The target is a putative regulatory protein of the ArsR family.

Target sequence: MSMKDAVFSRDPDDVRAEPAPDLRPVEGPEADEDLARLAKALGHPTRVMILRRVRVRDGCTCTELVGELGLAQSTVSEHLRVLREAGLVHASEGEAPRNPYRADVHRLRRLKALVGSL

Starting minibinder sequence: PPSIKEQNEEGLRQLRARVEGMKMKEVKKHFMQLVESLEKMVKTMPDKPFFEPTETAMDILLGQ

Every structure and effect on binding here is a model's prediction, presumably a reasonable guess, and none is measured.

## Alanine at 34

What does L34A do in the binder's second helix? It is expected to hurt badly. The leucine lies against the target's G43, H44, P45 and V48, and with alanine there the model cannot place the binder with confidence. A lone methyl group probably leaves too much of that patch unfilled. The starting sequence remains the working design.

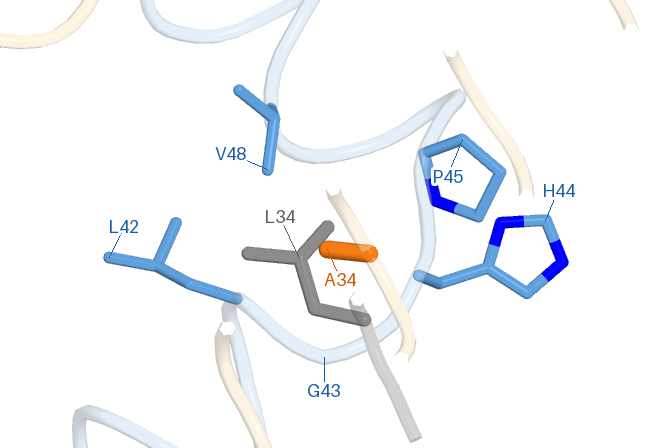
L34A beside target residues G43, H44, P45 and V48, with the old side chain in gray, the new one in orange and the target's residues in blue. Only one of the repeated predictions is pictured each time, with dashes for its possible hydrogen bonds; the description keeps to bonds found in a majority of the models.

## Serine at 33

How does Q33S fare, one position earlier? Predicted affinity is essentially unchanged. Glutamine only grazes the target's G43, and serine does the same, so the longer side chain seems to add little. The working design keeps Q33.

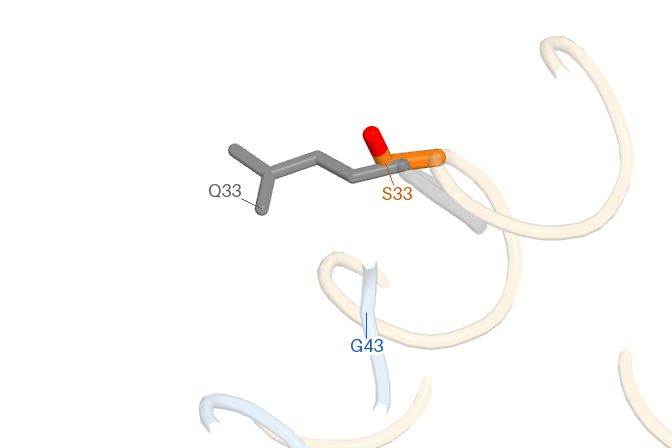
Q33S near the target's G43.

## Asparagine at 24

What happens with M24N, in the loop before the second helix? The variant is expected to be a weaker binder. Methionine rests against the target's D32 and L118, whereas the asparagine variant has no reliable placement. Asparagine is shorter and more polar, and may be unable to cover the nonpolar side chain of L118. M24 stays.

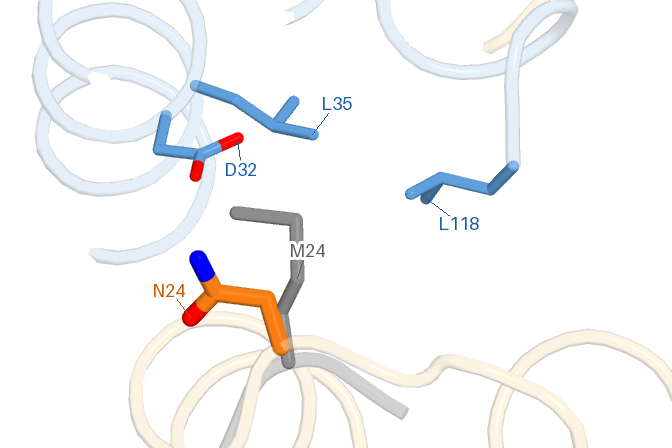
M24N with target residues D32, L35 and L118.

## Glycine at 37

What comes of S37G, which removes a side chain from the second helix? Predicted affinity rises sharply. Serine presses against the target's P45, while glycine only brushes it. Elsewhere, the binder's M41 gains contact with the target's M49, and the binder's L62 leaves the target's V115.

Glycine usually costs a helix some stability, but here the extra room may let the helix settle more comfortably over the proline ring. S37G enters the working design.

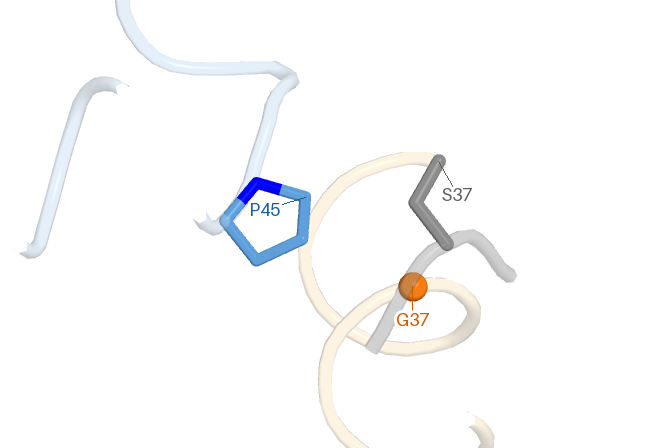
S37G next to the target's P45.

## Valine at 38

Does L38V, which shortens the next side chain along, make a difference? It scores about level with the working design. Valine barely reaches the target's P45, which leucine sits against, and the binder's V27 loses contact with the target's A39. Neither loss appears to matter much, and L38 is retained.

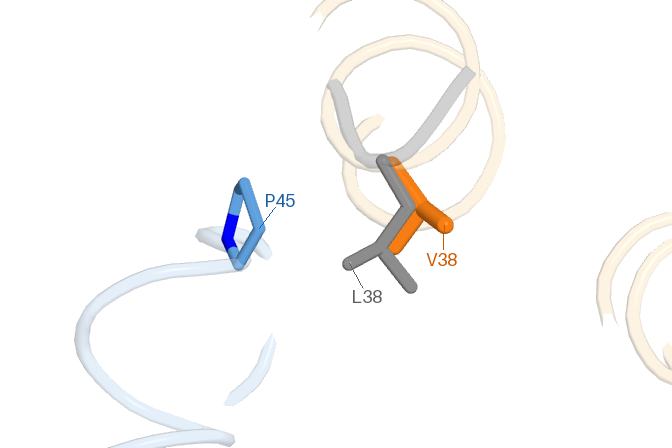
L38V next to the target's P45.

## Leucine at 55

How does E55L, trading a charge for a hydrocarbon in the third helix, turn out? It is expected to help. The glutamate's salt bridge to the target's R52 disappears, and leucine only skims the target's R55 and L108. The binder also shifts: its P49 makes a backbone hydrogen bond to the target's R52, and its T54 settles against the target's R52 and V56.

The benefit probably owes more to this new seating than to the leucine's own faint contacts. E55L is carried forward.

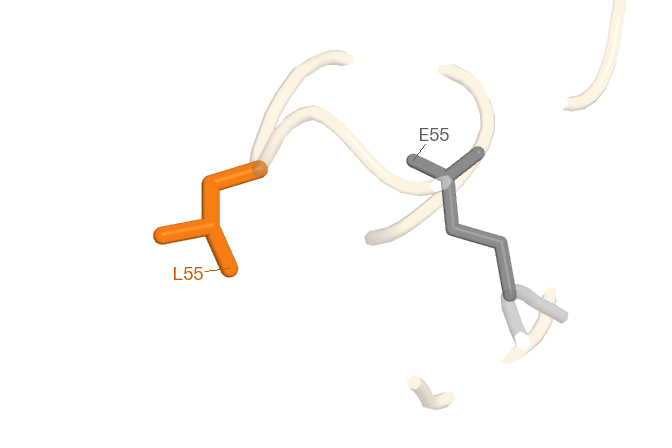
E55L with the old binder laid onto the new pose and no target residue near enough to draw.

## Glutamate at 34, tyrosine at 60

What if L34E in the second helix is paired with I60Y in the third? Predicted affinity falls steeply. In the working design, L34 covers the target's G43, P45 and V48, and I60 meets the target's L108, L111 and K112. With both replaced, the binder's position becomes uncertain.

Burying a charge on a nonpolar patch is likely costly, and tyrosine may be too bulky, but this variant cannot separate the effects. Neither replacement is kept.

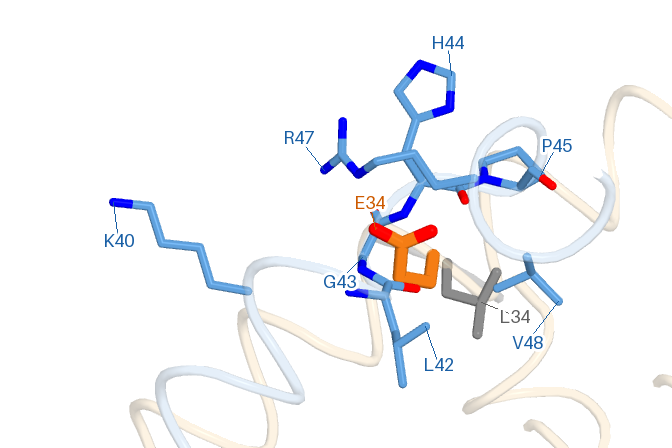
L34E, with the variant laid onto the earlier design's pose, among target residues including G43, P45, R47 and V48.

## Lysine at 58

What is the effect of M58K in the third helix? The variant scores below the working design. Methionine lies against the target's V48, but lysine finds no lasting partner, and the binder's P49, T54 and T56 all lose their contacts with the target's R52. A charged tip is a poor match for valine and might also repel that arginine. M58 remains.

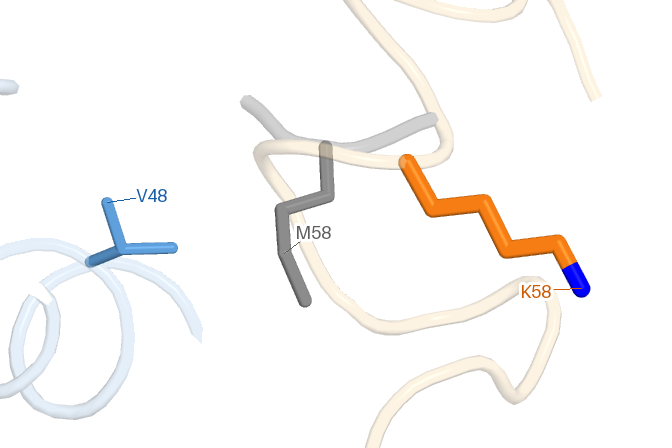
M58K near the target's V48.

## Tryptophan at 31

How does the second helix take the larger ring of F31W? The replacement is expected to hurt. Phenylalanine touches the target's A39. Tryptophan keeps that contact, adds a hydrogen bond to the A39 backbone and reaches the target's L111 and V115. However, the binder's T54 parts from the target's R52 and V56, and its A57 from the target's L42.

The bigger ring may wedge the third helix away, losing more there than it gains locally. The working design keeps F31.

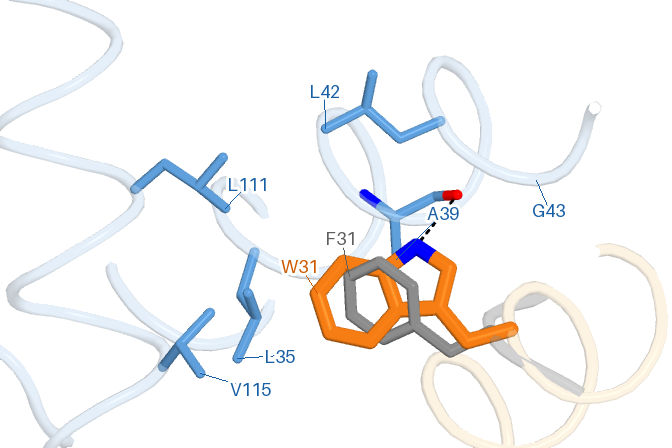
F31W among target residues including A39, L42, L111 and V115.

## Alanine at 34, serine at 37

Where does the combination of L34A and G37S lead? It scores far below the working design. L34 had been lying on the target's G43, P45 and V48, with G37 just skirting P45, and now no dependable complex emerges.

Both replacements probably contribute, since L34A alone was expected to hurt the starting design badly and G37S undoes a large predicted gain. L34 and G37 stay.

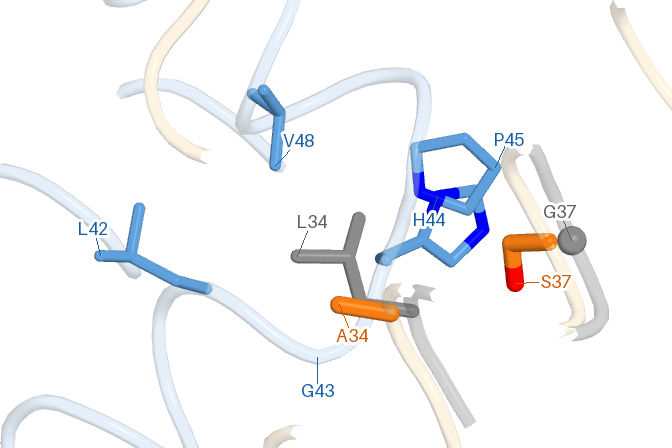
L34A and G37S with target residues L42, G43, H44, P45 and V48.

## Arginine at 22

What does M22R bring to the loop before the second helix? The variant is expected to be a much weaker binder. Methionine leans on the target's L118, while arginine instead forms a hydrogen bond to the backbone of the target's V115. The binder's M24 also loses L118, and its P49 and L61 lose the target's R52 and V115, respectively.

The new hydrogen bond seems a poor exchange for nonpolar cover over L118. M22 is retained.

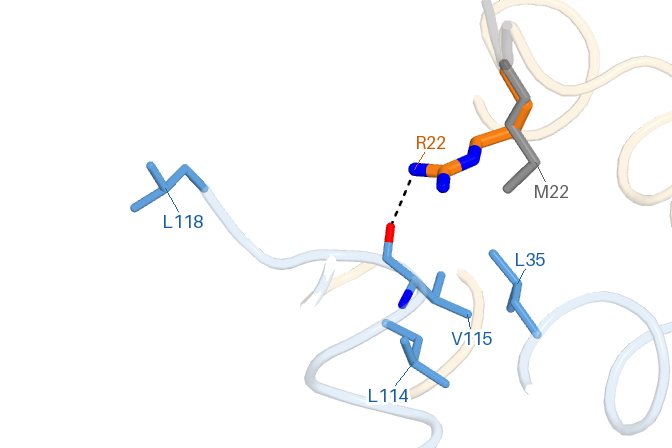
M22R with target residues L35, L114, V115 and L118.

## Glutamine at 54

Does T54Q in the third helix change the prediction? Predicted affinity holds about steady. Threonine sits against the target's R52 and V56, whereas glutamine makes only glancing contact with R52. This suggests that the threonine's own contacts are dispensable, though with no gain on offer the working design keeps it.

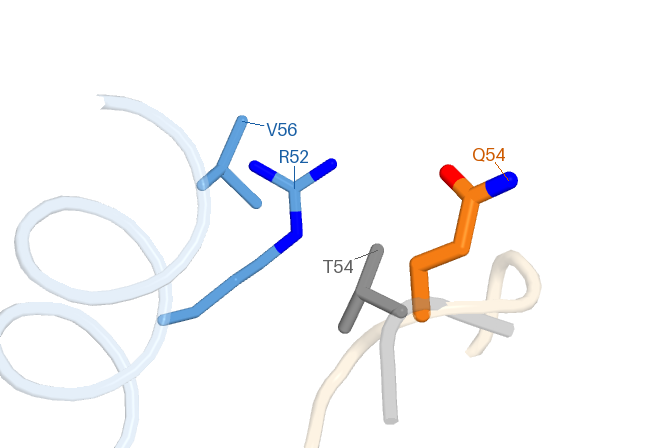
T54Q near the target's R52 and V56.

## Proline at 34, aspartate at 52

How do L34P in the second helix and E52D in the third fare together? They are expected to hurt severely. Beforehand, L34 fits against the target's G43, P45 and V48, and the binder's E52 just grazes the target's R52. Afterward, the model has no firm placement for the binder.

Proline is the likelier cause, as it disrupts helical hydrogen bonding and lacks leucine's reach, but E52D is not tested alone. Both are dropped.

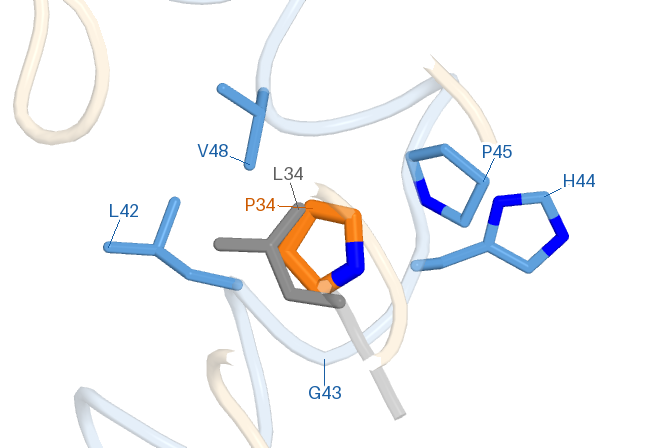
L34P with target residues L42, G43, H44, P45 and V48.

## Lysine at 24

What happens when M24K puts a positive charge in the loop? The variant scores roughly the same as the working design. Lysine preserves methionine's contact with the target's L118 and forms a salt bridge with the target's D32, while the binder's V27 slips off the target's A39.

Set beside the earlier asparagine result, this suggests that length matters here, with lysine's hydrocarbon stem standing in for methionine. M24K is not adopted.

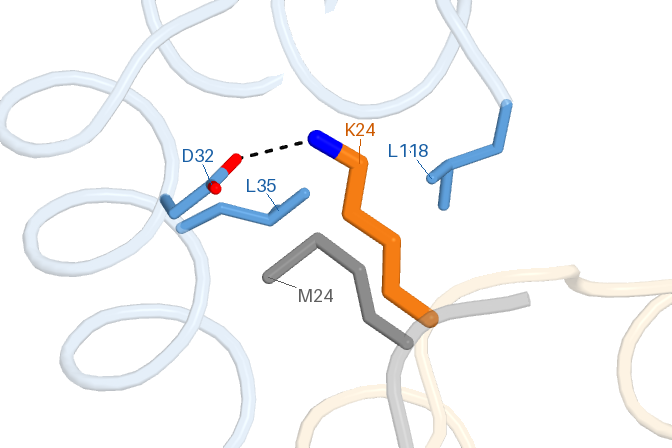
M24K with target residues D32, L35 and L118.

## Tyrosine at 30

What does H30Y do in the second helix? It is expected to make little difference. Tyrosine lies over the target's A39 and K40 just as histidine does. The binder's P49 loses its hydrogen bond to the target's R52, and its T54 leaves the target's R52 and V56, apparently at little net cost. H30 stays.

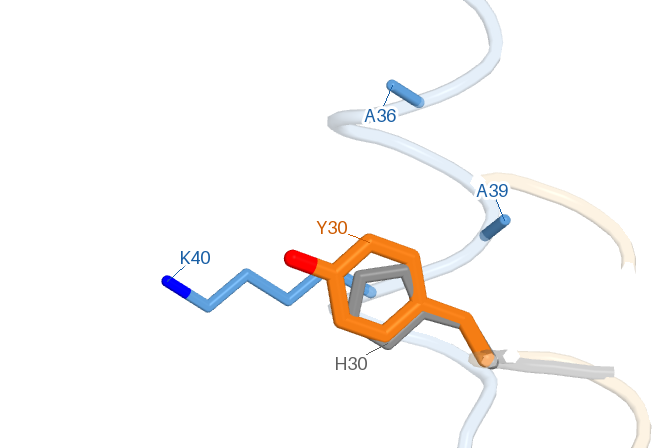
H30Y beside the target's A36, A39 and K40.

## Alanine at 53

How does the third helix respond to P53A? The variant is expected to be a stronger binder. Proline has no consistent contact, while alanine nestles against the target's M49. The binder's E52 now lies against the target's R52 and forms a salt bridge with the target's R53, and the binder's F31 reaches the target's V115. In exchange, the binder's V27, M41 and P49 lose the target's A39, M49 and R52, respectively.

Alanine suits a helix better than proline and may let this stretch sit closer to the target. P53A joins the working design.

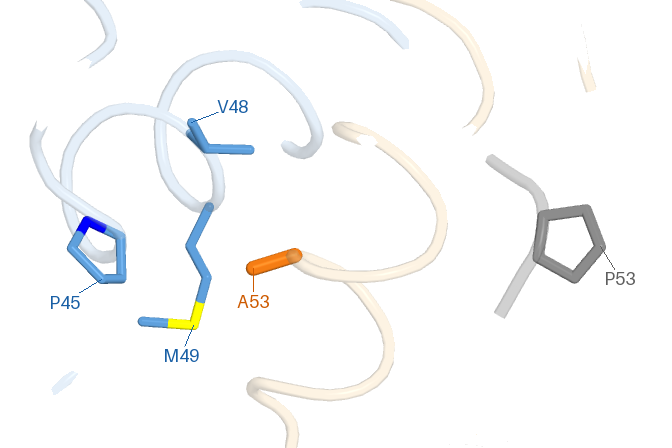
P53A, with the old binder laid onto the new pose, near the target's P45, V48 and M49.

## Tryptophan at 30

What about H30W, a still larger ring at this second-helix position? Predicted affinity hardly moves. Tryptophan covers the same target residues as histidine, A39 and K40, and the binder's Q33 gains a hydrogen bond to the backbone of the target's G43. Histidine, tyrosine and tryptophan seem to serve about equally, so H30 remains.

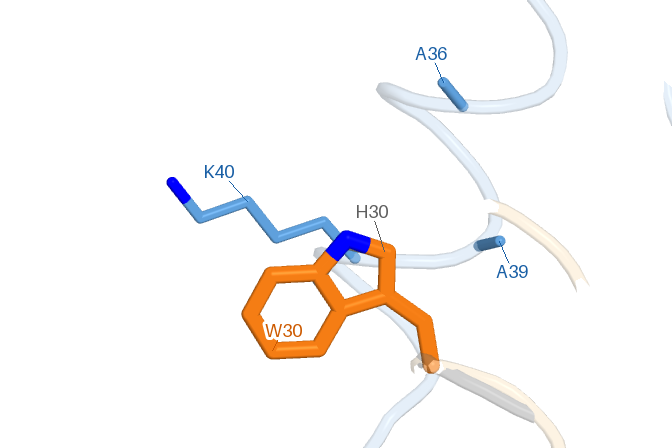
H30W beside the target's A36, A39 and K40.

## Alanine at 15, isoleucine at 50

What follows from L15A in the first helix together with F50I in the third? The pair scores above the working design. Position 15 has no stable target contact before or after, but isoleucine fits against the target's M49, which phenylalanine only brushed. The binder's V27 and A53 pick up the target's A39 and V48, respectively, while its E52 and L61 come away from the target's R52 and V115.

A closer fit at M49 is a plausible reason, although L15A could act through the binder's fold, and neither replacement is isolated. Both are carried forward.

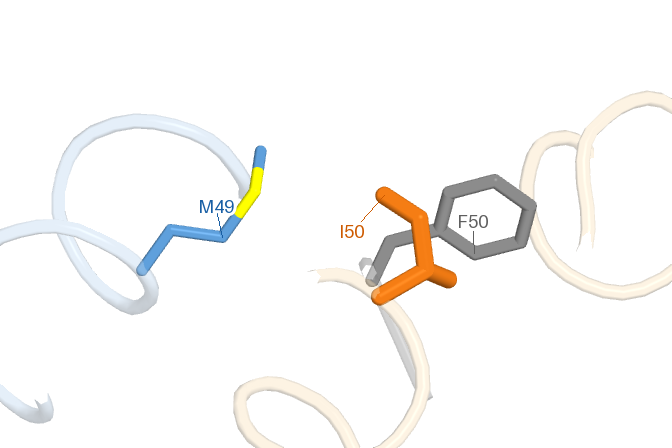
F50I next to the target's M49.

## Phenylalanine at 26

How does E26F fare, early in the second helix? It is expected to bind about as well as the working design. Glutamate scarcely meets the target's A36, while phenylalanine rests on both A36 and the target's K40. The contacts do not explain why the added packing brings no predicted gain. E26 stays.

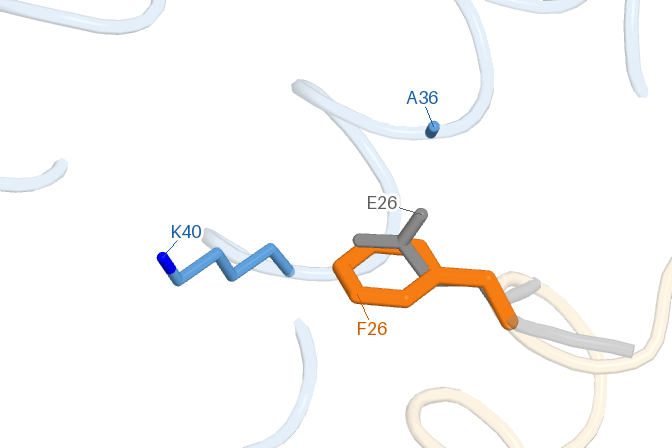
E26F beside the target's A36 and K40.

The best design overall carries L15A, S37G, F50I, P53A and E55L. It scores far above the starting design, and its interface is predicted with confidence.

Final sequence: PPSIKEQNEEGLRQARARVEGMKMKEVKKHFMQLVEGLEKMVKTMPDKPIFEATLTAMDILLGQ

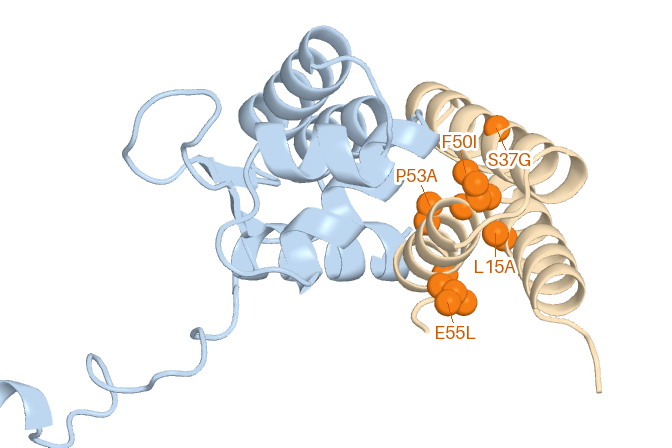
The whole final complex, with the target in pale blue, the binder in pale orange and the side chains that differ from the start as orange spheres.

Against this target, the predictions favor a largely nonpolar interface built around the binder's second helix. They prefer leucine at 34, over the target's G43, P45 and V48, and glycine at 37, where it probably leaves room for P45. At 31, facing the target's A39 and V115, phenylalanine is preferred to tryptophan. In the loop, they favor covering the target's L118 with methionine at 22 and a long side chain, methionine or lysine, at 24.

In the third helix, the predictions favor alanine at 53 against the target's V48 and M49, leucine over glutamate at 55, and methionine over lysine at 58. Isoleucine at 50, also on M49, is favored at least in company with alanine at 15. The final model adds salt bridges from the binder's E52 and D59 to the target's R53 and K112, though their worth is not tested separately. Binder positions 26, 30, 33, 38 and 54 tolerate the replacements tried without benefiting from them.

The predictions argue against shrinking, charging or kinking the binder at 34, placing a positive charge at 22 or 58, using a short polar residue at 24, and enlarging 31. They also suggest that a new hydrogen bond is a poor trade when it comes at the expense of nonpolar packing across the interface.